User: How does this starting minibinder sit on its target, a single-strand binding protein family member from Pucciniales?

Target: MSAPLSRGLSHTVRSSIQRNPIQTISTRNYARLTLIGNLVQDARVIERGGDKEPMVALKVATADPLGREAREAGKEPTSSFHDVLSFNAGLNKYLAEFKKGSLVHVQADVRMQPQEQNDPSNYQPAVVRLTLREINKLRNPKTE

Starting design: MNYSEEELEDLEYLAYSVIFYLFENGVEVEPERYDRVLDIVRSFGRNAPFSELLRAVRRFLAQ

The two are predicted to dock like this:
Amino acid sequence: MSAPLSRGLSHTVRSSIQRNPIQTISTRNYARLTLIGNLVQDARVIERGGDKEPMVALKVATADPLGREAREAGKEPTSSFHDVLSFNAGLNKYLAEFKKGSLVHVQADVRMQPQEQNDPSNYQPAVVRLTLREINKLRNPKTE
Amino acid sequence: MNYSEEELEDLEYLAYSVIFYLFENGVEVEPERYDRVLDIVRSFGRNAPFSELLRAVRRFLAQ
């Protein structure tokens, strides 16, 4: 099945593109999100029942951009926080060792889960679900 | 209801998203309960509102 994987001289092909799964469809829409940011906590290992391998949750912080005036005034940017879940057993063994402060480059699939709209005066936004597809650790945490 | 393999995988990911949300809000879900949470999520389907899933799972956990 994955003969190229077993011959993967170039782990980049195996690790970054799984056979280009979008290619099996000639291809309609999809949503992918790219993040570069720092883990705000150690990677969290979450057990799955039965014989399933654990999943891993990452919380990634990204700085919100500042406009010119705020930057020139010396203001600090606020942060946005992104929860990313990984269900890939092979990657998860590696991810489980990621520490708070690690700088990561993440690519994730995006799905928007609906919400009930029971109050017309109070719109409920969809829940963002991010599923890890690719990750590279760009830098380990600073020790000081 | 018959789900394709892709739909079953997506339902599993959705169930774990619910479990993770509960963890983030201070509600621990024991691993022994995960298969039942998945069954609950499957009974609602992929496009069920997130708050409905949470309410159903919380009801189960309160038993």
């Amino acid at each position: 099945m994955s003969a190229p994987l077993s011959r993967g001289l170039s782990h980049t092909v195996r690790s970054s593109i799984q056979r280009n799964p979008i290619q099996t469809i000639s291809t309609r829409n999809y949503a992918r999100l790219t993040l570069i940011g720092n883990l705000v906590q150690d990677a969290r290992v979450i057990e799955r029942g039965g014989d399933k391998e654990p999943m891993v949750a990452l919380k990634v912080a990204t700085a919100d951009p500042l406009g010119r005036e705020a930057r020139e005034a010396g203001k600090e940017p606020t942060s946005s926080f992104h929860d990313v879940l990984s269900f890939n057993a092979g990657l998860n063994k590696y991810l489980a060792e990621f520490k708070k402060g690690s700088l990561v480059h993440v690519q994730a699939d995006v799905r928007m889960q609906p919400q009930e709209q029971n109050d017309p005066s109070n719109y409920q936004p969809a829940v963002v679900r991010l599923t890890l597809r690719e990750i590279n650790k760009l830098r380990n945490p600073k020790t000081e | 209801m018959n789900y394709s393999e892709e739909e079953l995988e997506d339902l599993e990911y959705l169930a774990y998203s619910v479990i993770f949300y509960l963890f983030e809000n201070g509600v621990e879900v024991e691993p022994e309960r995960y298969d039942r949470v998945l069954d609950i999520v499957r009974s609602f389907g992929r496009n069920a509102p997130f708050s409905e899933l949470l309410r159903a799972v919380r009801r189960f956990l309160a038993q």

Model: All structures and binding effects here are computed estimates, untested by experiment. The binder's first helix lies across the target's strands, presenting Tyr13, Tyr16 and Phe20. Its Asp10 pairs with target Arg111 and Arg129, and its Glu12 with target Arg48 and Lys52. The third helix and preceding loop meet target residues 113–116.

Each design mutates the parent sequence, the best so far, which changes only when predicted binding improves.

User: Ser17 grazes target Leu85 and Arg129, second-helix Tyr34 meets target Glu47 and Arg48, and third-helix Phe50 contacts target Gln113, Pro114 and Val127. Up, down or flat after Ser17Leu, Tyr34Met and Phe50Val?

Model: Predicted binding is up, so all three carry forward. Leu17 brushes target Asp83, Met34 keeps target Arg48, and Val50's backbone hydrogen-bonds to target Gln115. The binder shifts, bringing Tyr13 against target Leu85, Arg129 and Leu130, which may explain the gain.

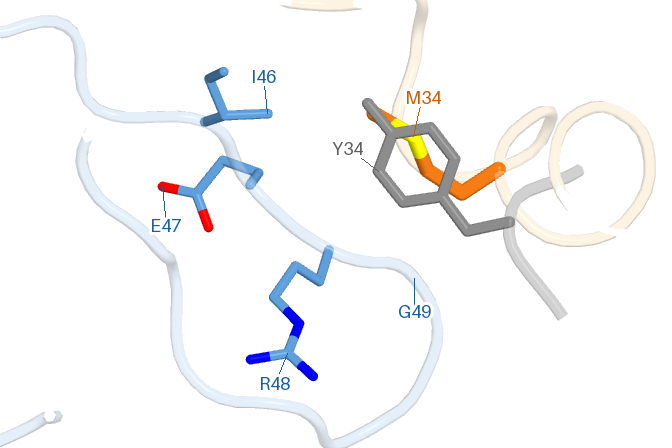
Tyr34Met, old side chain gray and new orange, near target Glu47 and Arg48 in blue. The close-ups each come from a single predicted structure, whose polar contacts are dashed; a bond that most other predictions lack is treated as absent in the text.

User: Glu24 contacts target Gln41 and Lys59, and loop residue Asn47 shares a backbone hydrogen bond with target Glu116. Do Glu24Leu and Asn47Ser improve or spoil binding?

Model: They are predicted to spoil it badly. No reliable pose emerges, so contacts cannot explain why.

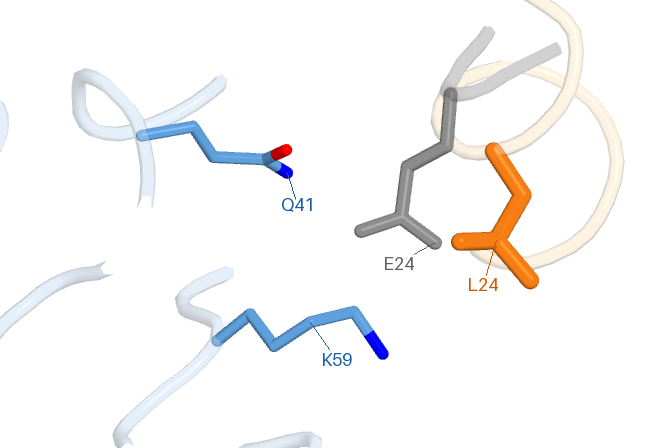
Glu24Leu overlaid on the parent's pose, near target Gln41 and Lys59.

User: Tyr21 has no steady contact, while Glu24 lies near the target's like-charged Asp83. Verdict on Tyr21Arg with Glu24Asn?

Model: Beneficial in the predictions, and both are kept. Arg21 forms a salt bridge with target Asp83, and Asn24 retains the hydrogen bond to target Gln41. Attraction probably replaces repulsion near that aspartate.

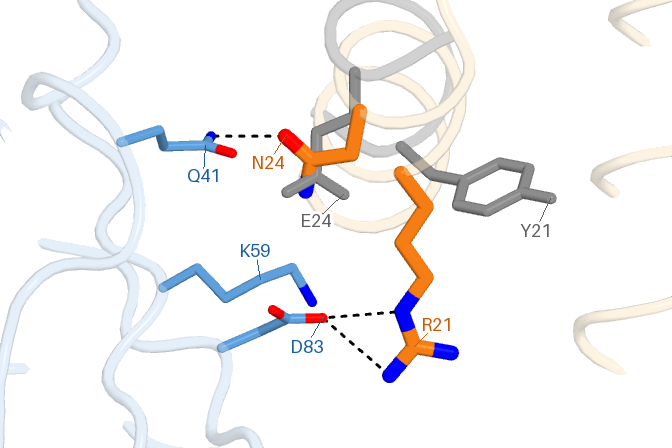
Tyr21Arg and Glu24Asn with target Gln41, Lys59 and Asp83.

User: Tyr13 rests on target Leu85, Phe87, Arg129 and Leu130. Is Tyr13Trp worse than the parent sequence?

Model: No, it's predicted to be better, and it stays. Trp13 keeps those neighbors and hydrogen-bonds to target Thr131 instead of the Leu130 backbone. Its larger rings probably cover this mostly nonpolar patch better.

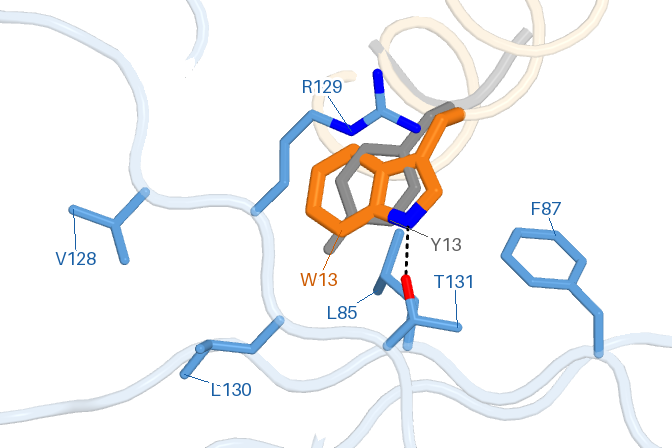
Tyr13Trp with target Leu85, Phe87 and Thr131.

User: Loop residue Arg46 lies near target Arg111, its backbone bonded to target Gln113. Briefly, how does Arg46Pro change binding?

Model: It leaves predicted binding as is. Proline keeps the bond, and the repulsion it removes seems unimportant.

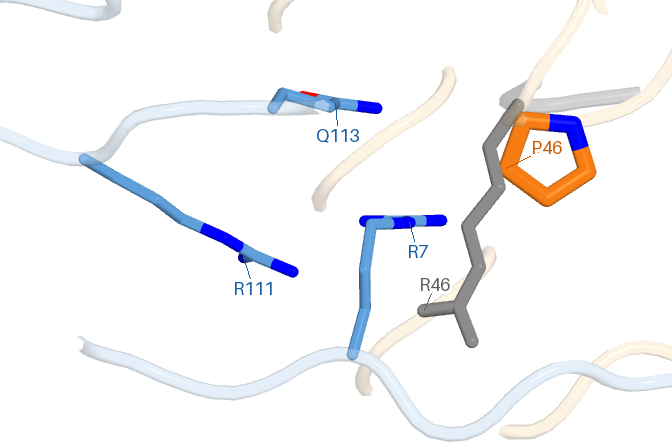
Arg46Pro with target Arg111 and Gln113.

User: Trp13 spans the target patch from Leu85 to Thr131. What happens with Trp13Met?

Model: Modeled binding gets much weaker. Met13 reaches only target Phe87, suggesting a flexible chain cannot replace a broad aromatic face.

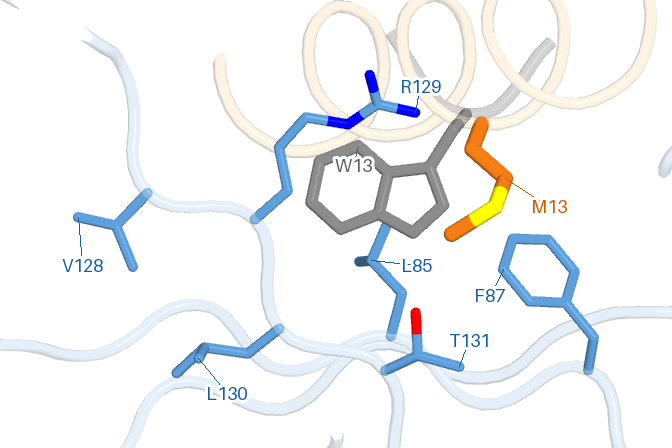
Trp13Met with target Leu85, Phe87 and Arg129.

User: Third-helix Glu52 hydrogen-bonds to target Asn118. Up, down or flat after Glu52Asp?

Model: Flat, by prediction. The shorter aspartate hardly reaches that asparagine, so the bond seems dispensable.

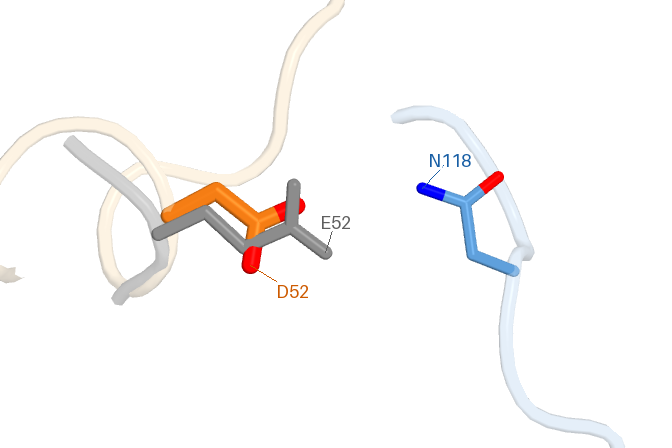
Glu52Asp with target Asn118.

User: Phe23 leans on target Arg44, and Asn47 on target Glu116. Do Phe23Gln and Asn47Tyr help or hurt?

Model: They help predicted binding, and both carry forward. Gln23 still meets target Arg44, while Tyr47 keeps the backbone bond and adds contact with target Pro114. Aromatic rings often suit proline, though neither mutation is tried alone.

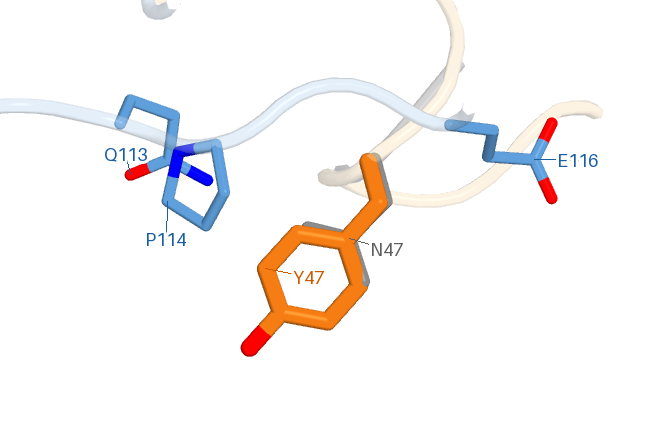
Asn47Tyr with target Pro114 and Glu116.

User: Asn24 hydrogen-bonds to target Gln41, and second-helix Pro31 has no steady partner. Verdict on Asn24Glu with Pro31Val?

Model: Neutral, as modeled. Val31 reaches target Glu47. Glu24 pairs with target Lys59 but sits near target Asp83, so attraction and repulsion may cancel.

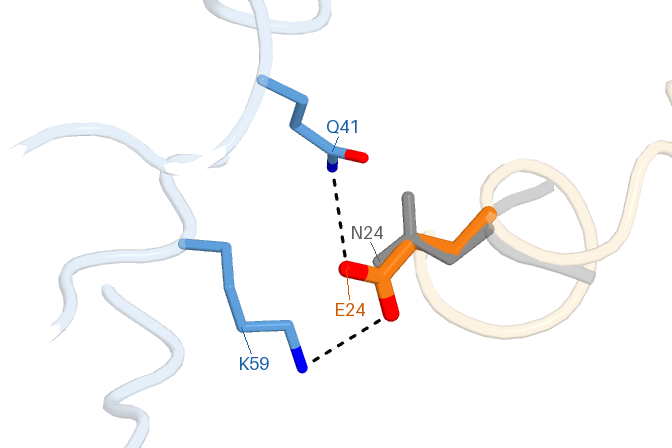
Asn24Glu with target Gln41 and Lys59.

User: Is Asn24Glu alone, at that same target Gln41 contact, worse than the parent sequence?

Model: No, their predicted binding is comparable. The hydrogen bond goes, and the same charge trade-off appears. This suggests Arg21 supplies most of the earlier gain from Tyr21Arg with Glu24Asn.

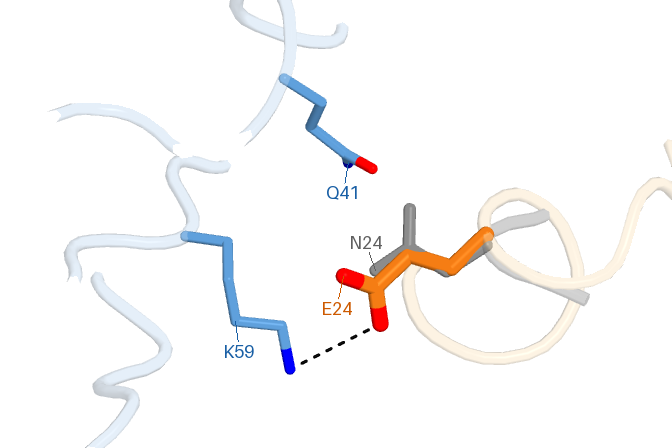
Asn24Glu beside target Gln41 and Lys59.

User: Loop residue Pro49 touches target Gln124, while third-helix Leu54 has no steady contact. How do Pro49Leu and Leu54Met change binding?

Model: Computed binding stays about level. Leu49 adds target Gln115, Met54 remains unengaged, and Glu52 loses its bond to target Asn118, all apparently minor changes.

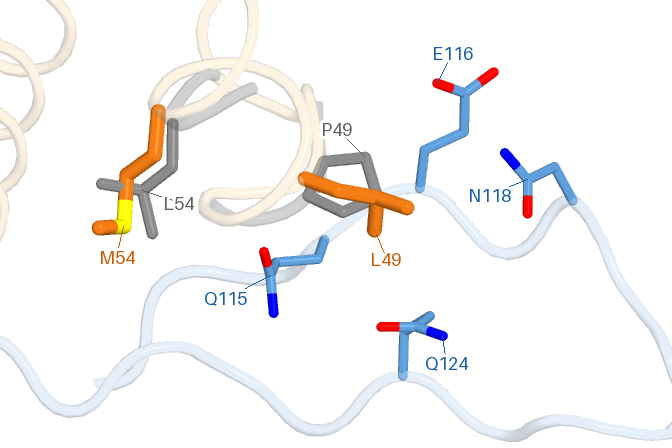
Pro49Leu and Leu54Met with target Gln115, Asn118 and Gln124.

User: Arg46 bonds to target Gln113, and Pro49 meets target Gln124. What happens if we combine Arg46Pro and Pro49Leu?

Model: Predicted binding gets weaker. The contacts largely repeat those of the neutral designs carrying each mutation, and don't explain the loss.

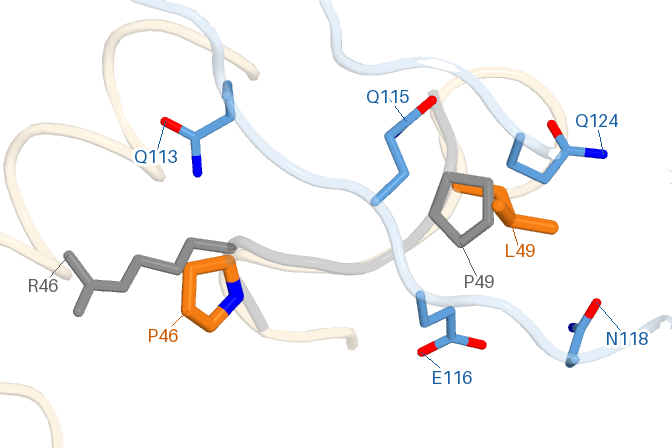
Arg46Pro and Pro49Leu with target Gln113, Gln115 and Gln124.

User: Trp13 bonds to target Thr131, and Pro49 rests on target Gln124. Up, down or flat after Trp13Tyr and Pro49Arg?

Model: Down, in the predictions. Tyr13 bonds to target Leu130 again, and Arg49 replaces Glu52 as partner to target Asn118. Losing tryptophan probably contributes, given its advantage alone.

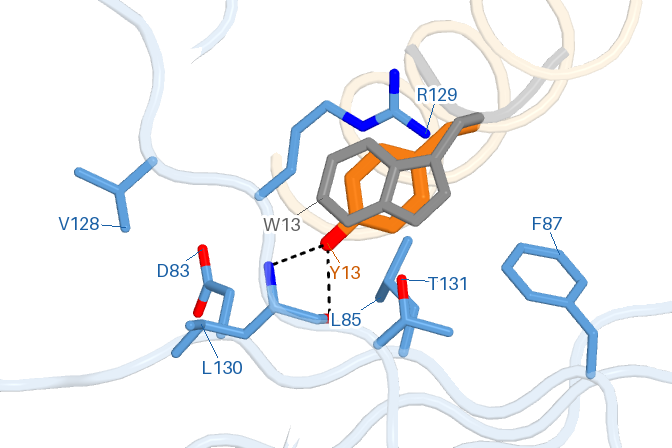
Trp13Tyr with target Phe87, Leu130 and Thr131.

User: Phe20 nestles among target Arg44, Ala57, Leu58, Lys59 and Asp83, while loop residue Ala48 skims target Gln115 and Glu116. Do Phe20Leu and Ala48Arg improve or spoil binding?

Model: They are expected to spoil it severely. Binder Arg48 pairs with target Glu116, but Leu20 loses target Leu58 and Lys59, and binder Leu17 and Arg21 lose target Asp83. The missing ring is a plausible, unproven cause.

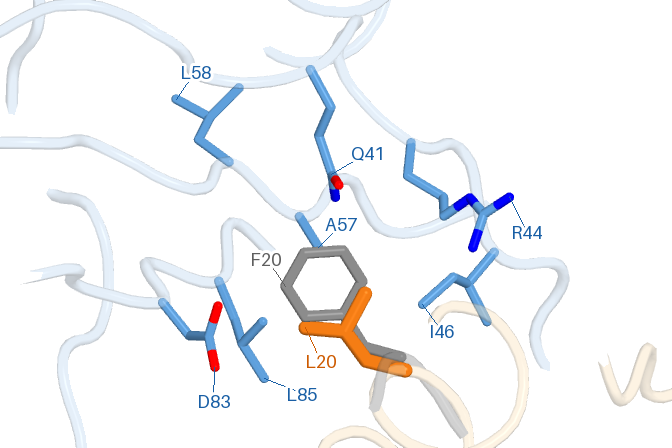
Phe20Leu with target Arg44, Ala57, Leu58 and Asp83.

User: Trp13 covers target Leu85 and Phe87, while second-helix Phe44 has no steady target contact. Verdict on Trp13Tyr with Phe44Gly?

Model: Detrimental, as computed. Tyr13 again lacks the bond to target Thr131, and glycine may also loosen the binder's helix.

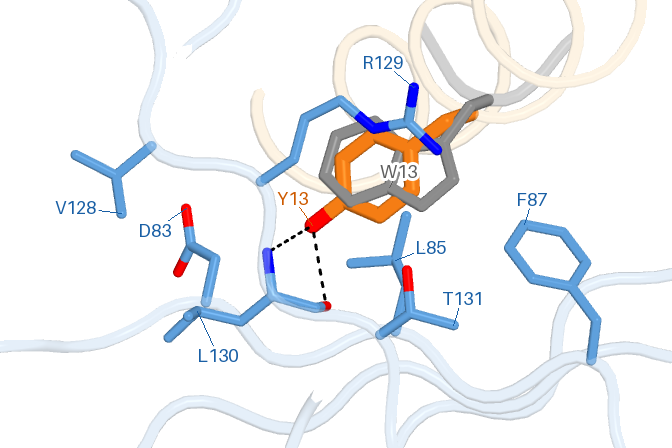
Trp13Tyr with target Leu85, Phe87 and Thr131.

User: Ala48 skims target Gln115 and Glu116, Val50's backbone bonds to target Gln115, and Ser51 grazes target Gln124. Is the design with Ala48Pro, Val50Ser and Ser51Tyr worse than the parent sequence?

Model: Yes, it's predicted to be far worse. Contacts change too little to explain it, though the start of the third helix may be destabilized.

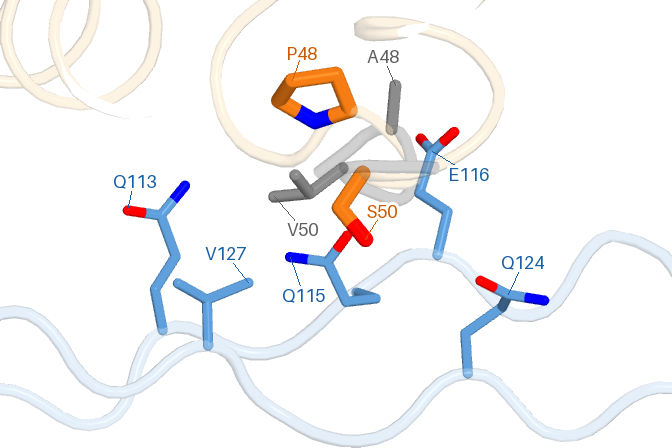
Ala48Pro and Val50Ser with target Gln115, Glu116 and Val127.

User: Tyr16 lies against target Ile46, Arg48, Met55 and Phe87, and Asn24 bonds to target Gln41. How do Tyr16Phe and Asn24Tyr change binding?

Model: They leave modeled binding about the same. Phe16 keeps those neighbors, suggesting the hydroxyl is unnecessary, and Tyr24 settles against target Val40, Gln41 and Lys59.

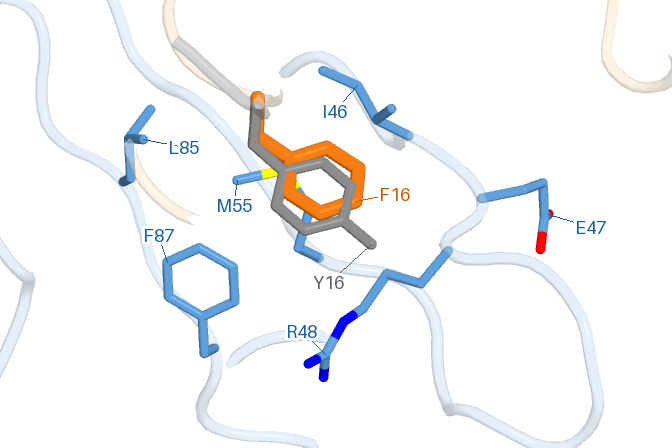
Tyr16Phe with target Ile46, Arg48, Met55 and Phe87.

User: Ile19 touches target Ile46, and Phe20 fills the site around target Ala57. What happens with Ile19Phe and Phe20Trp?

Model: Predicted binding gets much weaker. Phe19 keeps target Ile46, but Trp20 loses target Ala57 and Leu58. The added bulk may prevent a close fit, though either mutation could be responsible.

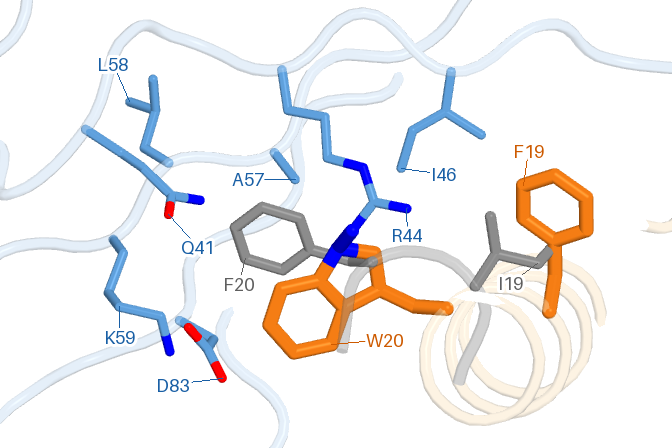
Ile19Phe and Phe20Trp with target Ile46, Ala57 and Leu58.

User: Tyr16 sits by target Met55 and Phe87, and loop residue Glu28 pairs with target Arg44. Up, down or flat after Tyr16Phe and Glu28Asp?

Model: Flat, as predicted. Phe16 retains its contacts, and Asp28 drops a salt bridge that apparently matters little.

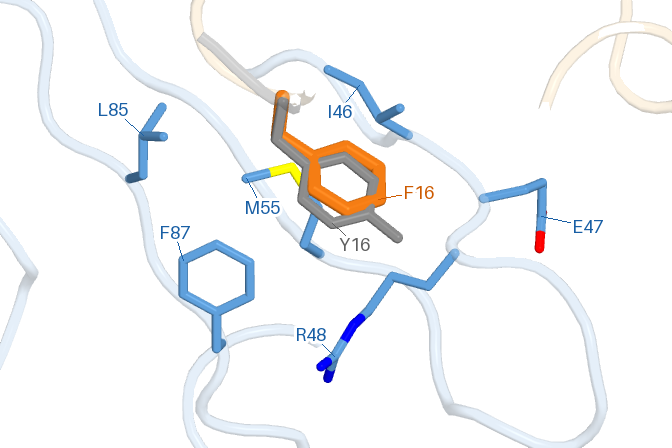
Tyr16Phe beside target Arg48, Met55 and Phe87.

User: Which design is best overall?

Model: The one carrying Tyr13Trp, Ser17Leu, Tyr21Arg, Phe23Gln, Glu24Asn, Tyr34Met, Asn47Tyr and Phe50Val. It is predicted to bind far better than the start, with a confidently modeled interface.

Final design: MNYSEEELEDLEWLAYLVIFRLQNNGVEVEPERMDRVLDIVRSFGRYAPVSELLRAVRRFLAQ

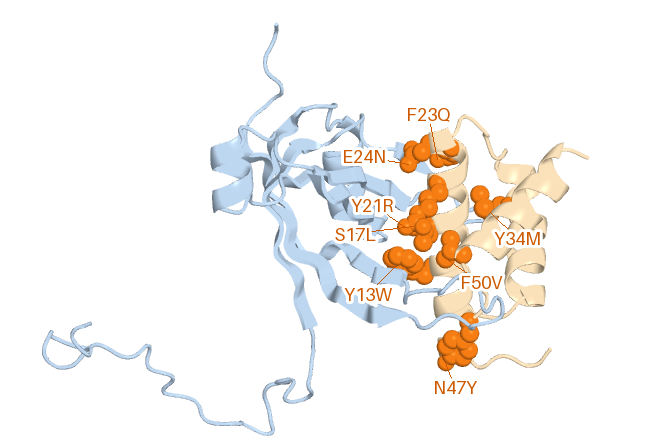
The final complex, target pale blue and binder pale orange, with mutated side chains as orange spheres.

User: What does this target want from a binder?

Model: The predictions favor an aromatic first helix against the target's strands: tryptophan at 13, tyrosine or phenylalanine at 16, and phenylalanine at 20. Matching charges surround these, with Arg21 facing target Asp83, and Asp10 and Glu12, neither varied here, facing basic target residues. Binder positions 46, 47 and 50 hold target residues 113–116 through backbone hydrogen bonds, with Tyr47 against target Pro114. Binder positions 24, 28 and 52 tolerate some change.

The predictions argue against shrinking Trp13. Judging only from combined mutations, they also disfavor resizing Phe20, pairing Glu24Leu with Asn47Ser, and changing several of binder positions 46–51 at once.